# A nanobody against the chemotaxis protein CheW

The nanobody covers a surface of the purine-binding chemotaxis protein CheW, from an alphaproteobacterium, that is built mostly of beta strands. Aliphatic side chains lie there among charged residues and accessible backbone groups.

Target sequence: MNSEIIAPQSATIGSDSVREHSKFLIFSVNYEEYGVDIMTVREIKGWGDTTRLPNSPAYVRGVMNLRGVIVPIFDLRARFTGILTETTPKHVMIVLMAGERMVSILADTVSDIITANREDMKCAPDTETTIEQRYITGLIAVDQRMVVVLDIEKLLGKPLTPKP

Starting nanobody: QVQLQESGGGLVQAGGSLRLSCAASGRVSSDLVSGWFRQAPGKEREFVTAISLEDGSTNYADSVKGRFTISRDNAKNTAYLQMNSLKPEDTAVYYCAGRLLSLSDEAQDYQYWGQGTQVTVSS

Here is the predicted structure of the unmutated complex.
């Protein structure tokens, strides 16, 4: 009997419907948890020196030089609330692709990477008070709570500073 | 959320060996990268090595290649640093650190840190 072709190998074929499961990076802003699709994340860096940009929206904290590429940094707390983050060395920058542009978002911390079934992703609640609904890709269950998955491209609005 | 605890530090003669452990607890992701940094008195913290708990890939500082080996035991969420052929220059406080996703040799990219364990190599 060829033991290299055991029951687990047939399961490998059937389970390759990988497009139905996605991984999400879970991070926090103002004690609220949010998610982004891991496929868009390029790296996670600790908060460091940045260069301010004149004449930009308040939530644009500046740019960083990522190995020669100039990457804008968006303060999600400021984007959500209008109040700039009081940064500490424990704050993180999540470098990701918003459409075709590389950007960075400033968040309080990162906590986890989780896998969720896309069929279990829920639409945003039908609450008219949440102007953020158009910026929400969906909701995923994490343990006993729902986590909001953000559409970063829509959240940041118009095309960002020149690409690298 | 992830808590890291080092163990295994101590005093050893030059040429000797020591094994450090970094146990991760709390909400430990399979995408955790476990790293080791060290800091000698009056010097900046420097990268030693890192391992991905997901796929076992590793990175080593040039100063320790061939002498140090990092490994993992995913059942225990623990990374081990085997230090052989130790030199007085290896004397430092060794810190276990953790981050998500990919390897990094930059201390600022690590979100989780242990308390440190002293390694002293006598000549």
């Amino acid at each position: 009997m060829n033991s290299e072709i055991i029951a687990p190998q047939s399961a490998t074929i059937g389970s390759d419907s990988v497009r139905e499961h996605s991984k999400f990076l879970i991070f926090s802003v103002n004690y609220e948890e949010y998610g982004v699709d891991i496929m868009t994340v390029r790296e996670i860096k600790g908060w460091g020196d940045t260069t301010r940009l004149p004449n930009s929206p308040a939530y644009v904290r500046g740019v960083m030089n990522l190995r020669g590429v100039i990457v804008p940094i968006f303060d999600l707390r400021a984007r959500f609330t209008g109040i700039l983050t009081e940064t500490t060395p424990k704050h993180v920058m999540i470098v990701l692709m918003a459409g075709e542009r590389m950007v960075s978002i400033l968040a309080d911390t990162v906590s986890d990477i989780i896998t969720a079934n896309r069929e279990d992703m829920k639409c945003a609640p039908d609450t008219e008070t949440t102007i953020e609904q158009r910026y929400i890709t969906g909701l995923i269950a994490v343990d006993q709570r729902m986590v909001v998955v953000l559409d970063i491209e829509k959240l940041l609005g118009k095309p960002l500073t020149p690409k690298p | 959320q992830v808590q890291l605890q080092e163990s295994g530090g101590g005093l050893v003669q030059a040429g000797g060996s020591l094994r450090l452990s970094c146990a991760a607890s709390g909400r430990v992701s399979s995408d955790l990268v476990s790293g080791w940094f060290r800091q000698a008195p009056g010097k900046e913290r420097e990268f030693v090595t890192a391992i991905s708990l997901e796929d076992g890939s590793t990175n080593y500082a040039d100063s320790v290649k061939g002498r140090f080996t990092i490994s993992r035991d995913n059942a225990k969420n623990t990374a081990y640093l085997q230090m052989n052929s130790l030199k007085p220059e290896d004397t430092a406080v060794y810190y276990c650190a953790g981050r998500l996703l990919s390897l990094s040799d930059e201390a600022q990219d690590y979100q989780y840190w242990g308390q440190g364990t002293q390694v002293t190599v006598s000549s």

Numbering runs sequentially along each chain and follows no antibody scheme. All structures and changes in binding described here are computed predictions, not experimental observations.

At the start, the binder's CDR1 loop meets target Lys23, Asp112, Ile113 and Asp143, while CDR3 reaches from target Ile38 and Ile44 through Gly46 across to Val92, Val110 and Ile113. Each step changes the reference, meaning the best binder so far.

1. Arginine 27 changes to asparagine. In CDR1, the arginine forms salt bridges with target Asp112 and Asp143, close to the like charge of Arg145. The change is predicted to be damaging. The binder can no longer be placed with confidence, plausibly because a short, neutral amide cannot replace those ion pairs.

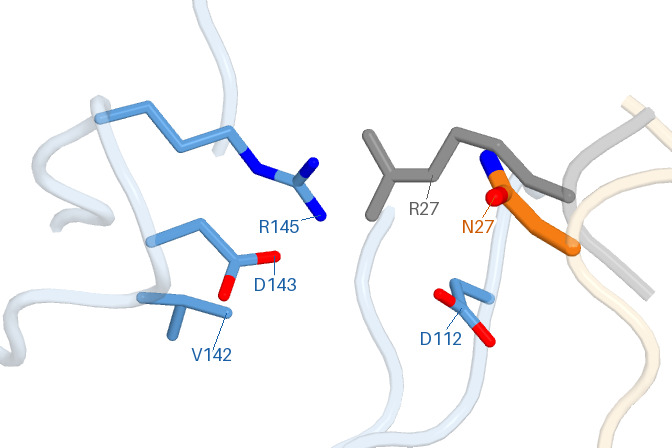
Arginine 27 to asparagine near target Asp112, Asp143 and Arg145, with the old side chain gray, the new one orange and target residues blue. Each close-up shows one of several predicted models, with close polar atoms joined by dashes; the discussion ignores those that don't recur across predictions.

2. Leucine 100, which lies in CDR3 against target Val110, Asp112 and Ile113, changes to phenylalanine. This is predicted to be advantageous and becomes the reference. The ring keeps those contacts and adds target Ser111, although binder Gln111 leaves target Val110. A larger hydrophobic group probably covers this strand more fully.

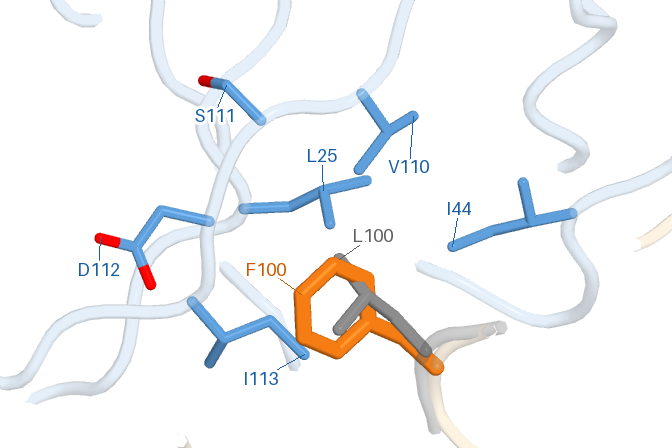
Leucine 100 to phenylalanine, with target Leu25, Ile44 and Val110 through Ile113.

3. Aspartate 31 changes to tyrosine and aspartate 109 to leucine. The first pairs with target Lys23 and touches Ile113; the second pairs with target Lys45 and hydrogen-bonds to the Gly46 backbone. Together they are predicted to be severely damaging, and no reliable complex emerges. Removing the lysines' acidic partners is the likely cause, though the shares cannot be separated.

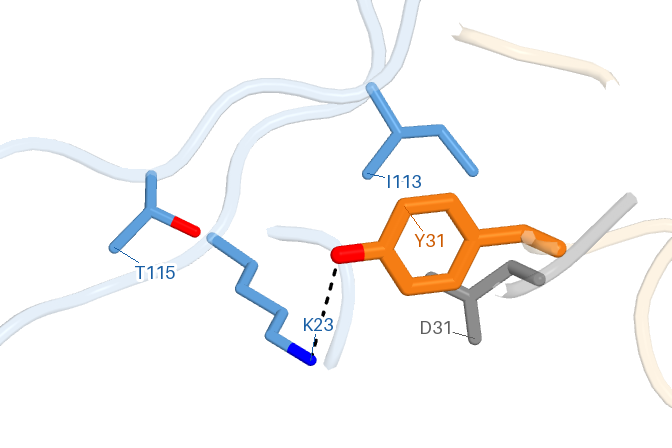
Aspartate 31 to tyrosine, with target Lys23, Ile113 and Thr115.

4. This step changes leucine 101 to valine and glutamine 108 to leucine. The original leucine rests on target Ile38, Ile44 and Ile113, while the glutamine grazes target Gly46. The predicted effect is damaging. Binder Leu108 settles against Gly46, but Val101 retains only Ile38, so valine may be too short for this hydrophobic patch.

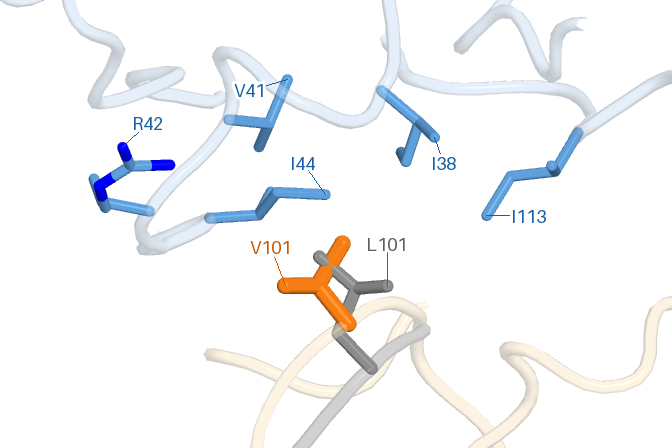
Leucine 101 to valine, with target Ile38, Val41, Ile44 and Ile113.

5. Leucine 103, a CDR3 residue without a lasting target contact, changes to asparagine. The substitution is predicted to be damaging. Asparagine makes no steady contact either, so the interface offers no explanation; an effect on the loop's own shape is possible.

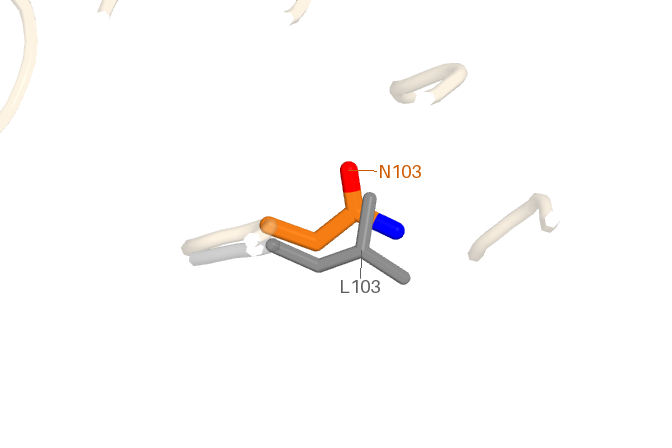
Leucine 103 to asparagine, with no target residue near enough to draw.

6. Aspartate 31 changes to asparagine and leucine 103 to tyrosine. Only the aspartate engages the target, at Lys23 and Ile113. The pair is predicted to be strongly damaging, leaving the binding mode uncertain. Asparagine preserves size but removes charge, which points toward the salt bridge, although the tyrosine may also contribute.

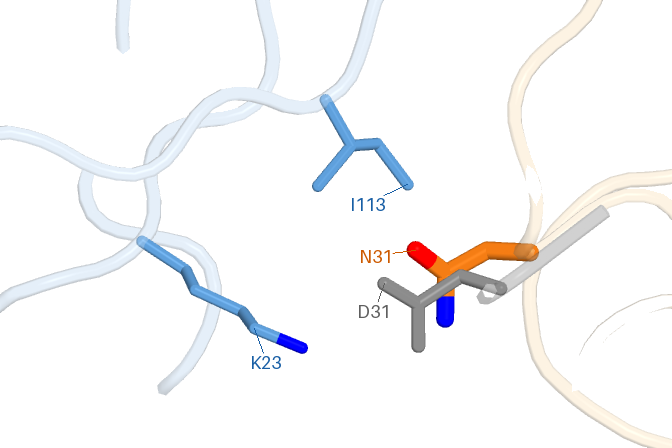
Aspartate 31 to asparagine, beside target Lys23 and Ile113.

7. Next come aspartate 31 to proline and phenylalanine 100 to methionine, replacing the partner of target Lys23 and the ring over target Val110 through Ile113. The result is predicted to be highly damaging, with no trustworthy placement. Proline removes the acid and constrains the backbone, while methionine lacks a flat packing face; either could be responsible.

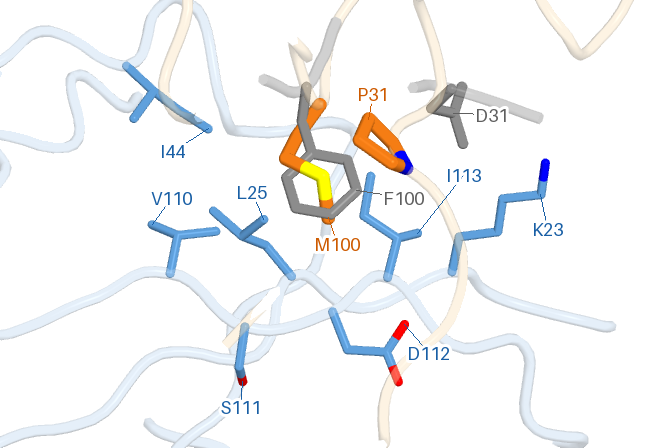
Aspartate 31 to proline and phenylalanine 100 to methionine, with target Lys23, Leu25, Ile44 and Val110 through Ile113.

8. Serine 102, which only brushes target Glu43 from CDR3, changes to alanine. Removing the hydroxyl is predicted to be damaging. Alanine has no persistent target contact. The serine may offer a weak polar interaction or support the loop, but so faint a contact explains little.

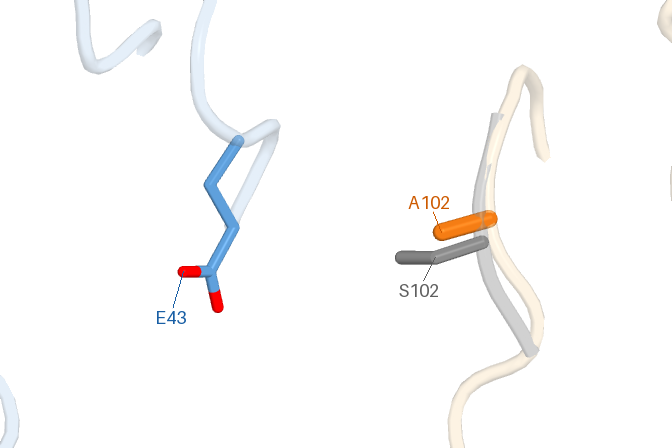
Serine 102 to alanine, near target Glu43.

9. Arginine 27 changes to threonine. In the reference, the arginine lies against target Asp112 and pairs with both it and Asp143. The outcome is predicted to be damaging. Threonine still touches Asp112 but forms no salt bridge, suggesting that packing alone serves this acidic patch less well.

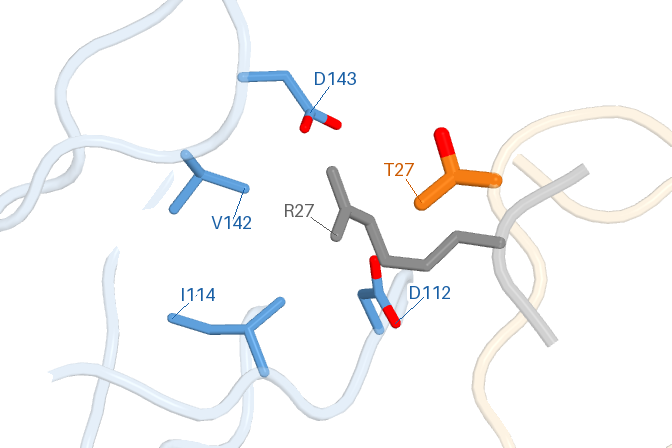
Arginine 27 to threonine, with target Asp112, Ile114, Val142 and Asp143.

10. Aspartate 31 changes to glutamate and leucine 101 to isoleucine. The aspartate contacts target Lys23 and Ile113, and the leucine contacts target Ile38, Ile44 and Ile113. The combination is predicted to be advantageous, and both changes carry forward. Glu31 keeps the salt bridge and packs against target Lys23, Ile38 and Ile113, while Ile101 sits on Ile38 and Val41. Binder Ser30 gains a hydrogen bond to Lys23; binder Phe100 loses target Ser111, and Tyr112 its bond to the target Val110 backbone. The longer acid may fit Lys23 better, but neither change can take the credit alone.

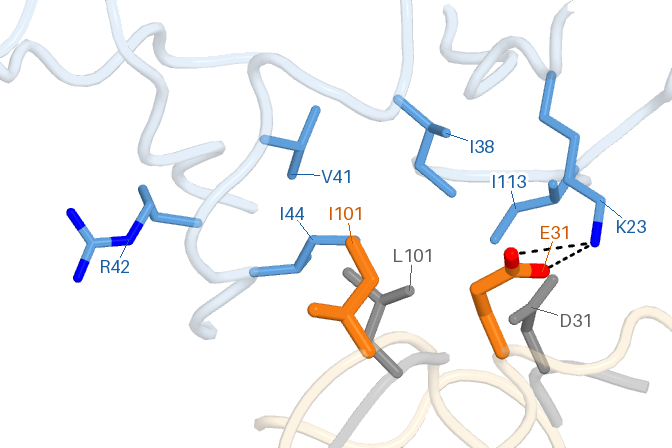
Aspartate 31 to glutamate and leucine 101 to isoleucine, with target Lys23, Ile38, Val41, Ile44 and Ile113.

11. Arginine 27 changes to lysine and tyrosine 112 to valine. The arginine pairs with target Asp112 and Asp143 and touches Ile114; the CDR3 tyrosine now hydrogen-bonds to the backbone of target Ser111. This step is predicted to be severely damaging. Lysine touches Asp112 but pairs only with Asp143, and valine has no stable contact. The loss of the broad guanidinium group, the aromatic ring or both may account for this.

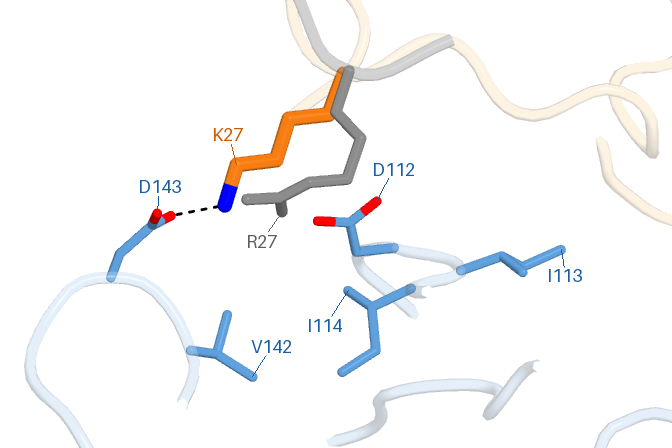
Arginine 27 to lysine, with target Asp112, Ile114 and Asp143.

12. Serine 104 changes to glycine and tyrosine 112 to phenylalanine. The serine has no regular target partner, while the tyrosine bonds to the target Ser111 backbone. Predicted to be advantageous, this pair becomes the reference. Gly104 remains unengaged, and Phe112 packs against Ser111. Binder Phe100 gains target Leu25 and Ser111, and binder Gln111 regains target Val110, though Glu31 loses target Ile38. CDR3 may seat better with a flexible glycine, without the hydroxyl, or both.

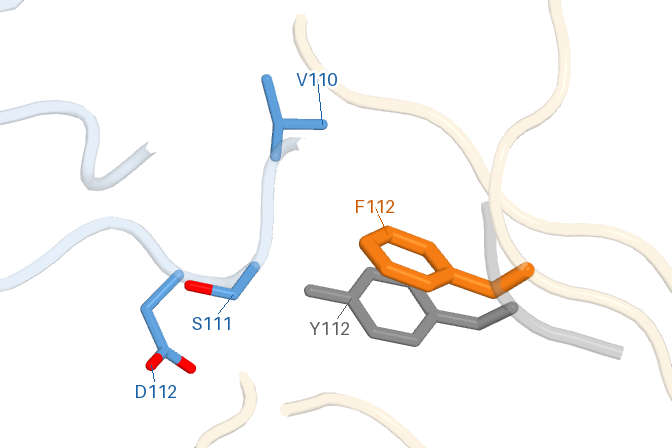
Tyrosine 112 to phenylalanine, with target Val110, Ser111 and Asp112.

13. Glutamate 31 changes to tryptophan and serine 102 to aspartate. The glutamate engages target Lys23 and Ile113, and the serine skims target Arg42 and Glu43. The predicted effect is strongly damaging. Tryptophan keeps the packing and bonds to the Ile113 backbone, but the salt bridge is gone, and Asp102 finds no steady partner. Binder Arg27 and Ser29 lose packing, while Ile101 gains target Ile44. The bulky, uncharged indole may unsettle CDR1.

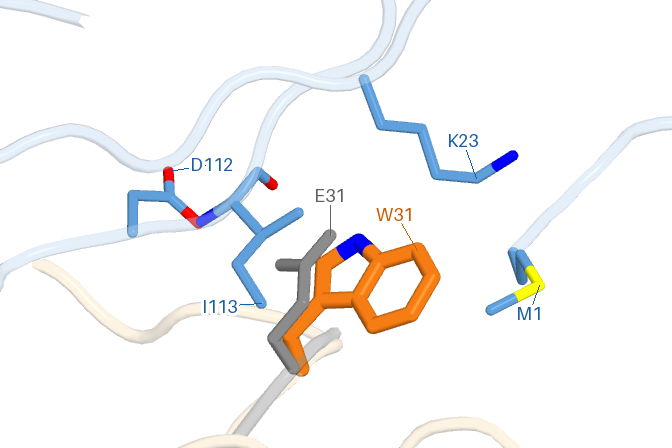
Glutamate 31 to tryptophan, with the old binder laid onto the new pose near target Met1, Lys23, Asp112 and Ile113.

14. Here glutamate 31 changes to valine and arginine 99 to phenylalanine. The glutamate pairs with target Lys23, and the CDR3 arginine hydrogen-bonds to the target Ile44 backbone. These changes are predicted to be very damaging, and no dependable pose results. Neither nonpolar side chain can reproduce those polar interactions, which probably matters.

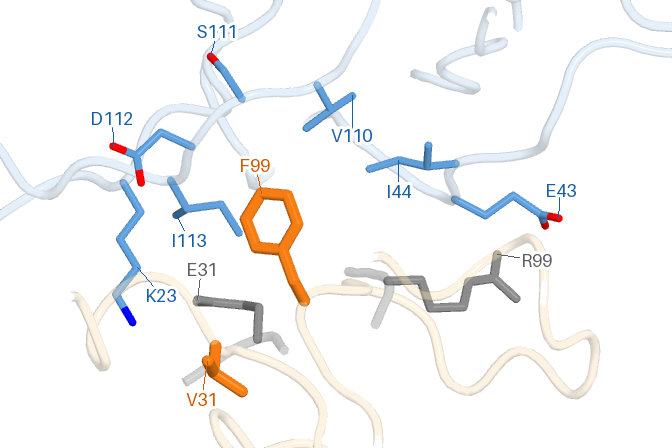
Glutamate 31 to valine and arginine 99 to phenylalanine, with target Lys23, Glu43, Ile44 and Ile113.

15. Arginine 27 changes to leucine and phenylalanine 100 to serine. The arginine lies on target Asp112 and Ile114 and pairs with Asp143; the ring covers target Leu25, Ile44 and Val110 through Ile113. Replacing both is predicted to be severely damaging. The binder's position becomes uncertain, presumably because an ion pair and broad hydrophobic packing disappear together.

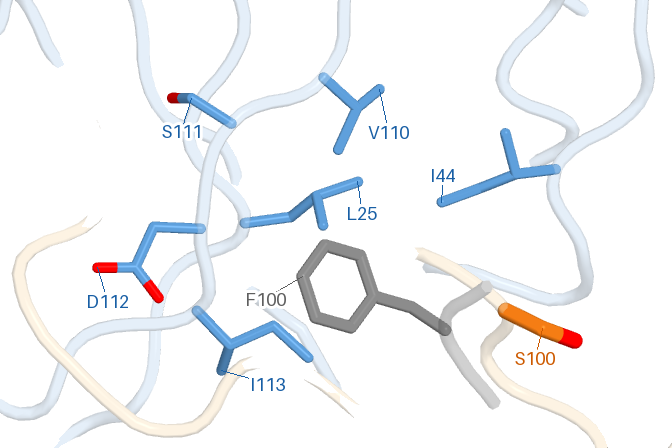
Phenylalanine 100 to serine, with target Leu25, Ile44 and Val110 through Ile113.

16. Isoleucine 101 changes to arginine and aspartate 109 to glycine. The isoleucine touches target Val41; the aspartate engages target Lys45 and the Gly46 backbone, near the like charge of Glu43. The step is predicted to be highly damaging. The binder shifts, with Arg101 bonding to the backbones of target Ile38 and Val41 and Gly109 out of steady contact. The new bonds apparently fail to offset the lost interactions.

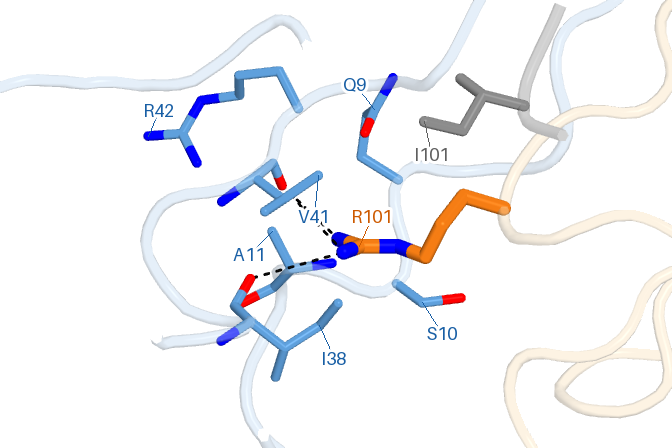
Isoleucine 101 to arginine, with target Ile38, Val41 and Arg42.

17. Serine 29 changes to alanine and arginine 99 to tyrosine. The CDR1 serine rests on target Ile113, and the arginine bonds to the target Ile44 backbone. Together they are predicted to be strongly damaging, with no convincing arrangement of the complex. As in step 14, a ring may substitute poorly for the flexible arginine, though neither step isolates that change.

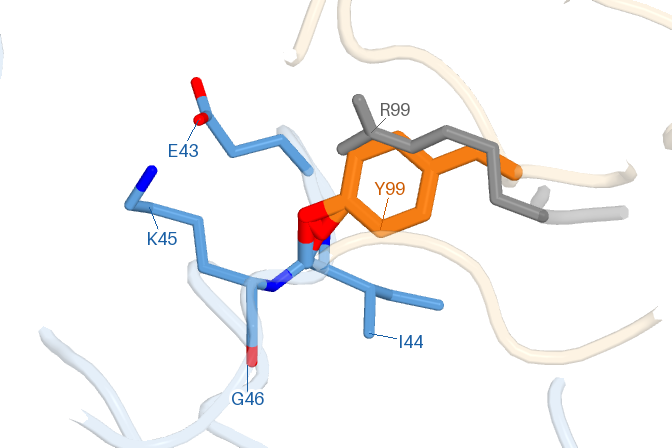
Arginine 99 to tyrosine, with target Glu43 through Gly46.

The best design is the reference from step 12, which is predicted to bind far better than the starting nanobody. It carries aspartate 31 to glutamate, leucine 100 to phenylalanine, leucine 101 to isoleucine, serine 104 to glycine and tyrosine 112 to phenylalanine, and its interface is modelled with confidence.

Final nanobody: QVQLQESGGGLVQAGGSLRLSCAASGRVSSELVSGWFRQAPGKEREFVTAISLEDGSTNYADSVKGRFTISRDNAKNTAYLQMNSLKPEDTAVYYCAGRFISLGDEAQDYQFWGQGTQVTVSS

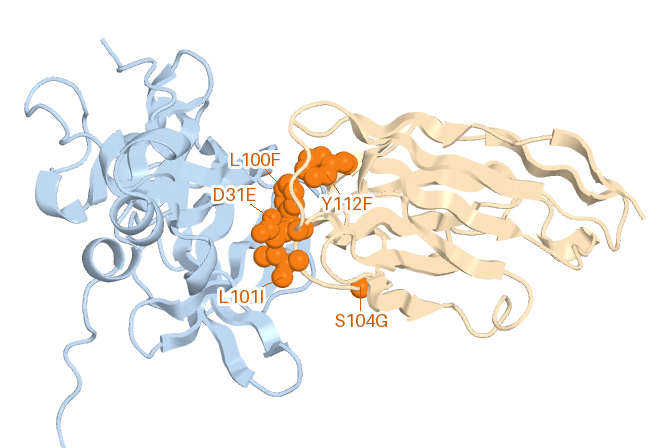
The whole final complex, with the target pale blue, the binder pale orange and side chains that differ from the start as orange spheres.

On this face of CheW, the predictions favor a hydrophobic center flanked by matched charges. At the center is phenylalanine at binder position 100, the only gain isolated by a single change, covering target Leu25, Ile44 and Val110 through Ile113. Around it, they favor arginine at 27 for the target's Asp112 and Asp143 patch, and an acid at 31 for target Lys23. Glu31, Ile101, Gly104 and Phe112 all enter the binder in pairs, so their individual worth is uncertain. The same caution applies to keeping Arg99 for the target Ile44 backbone and Asp109 for target Lys45 and Gly46.

The predictions disfavor replacing binder Arg27, and every tested combination that neutralizes position 31 or 109, removes the ring at 100, puts a ring at 99, or places valine or arginine at 101. They also favor leaving binder Ser102 and Leu103 in place, even though these residues make little or no contact with the target.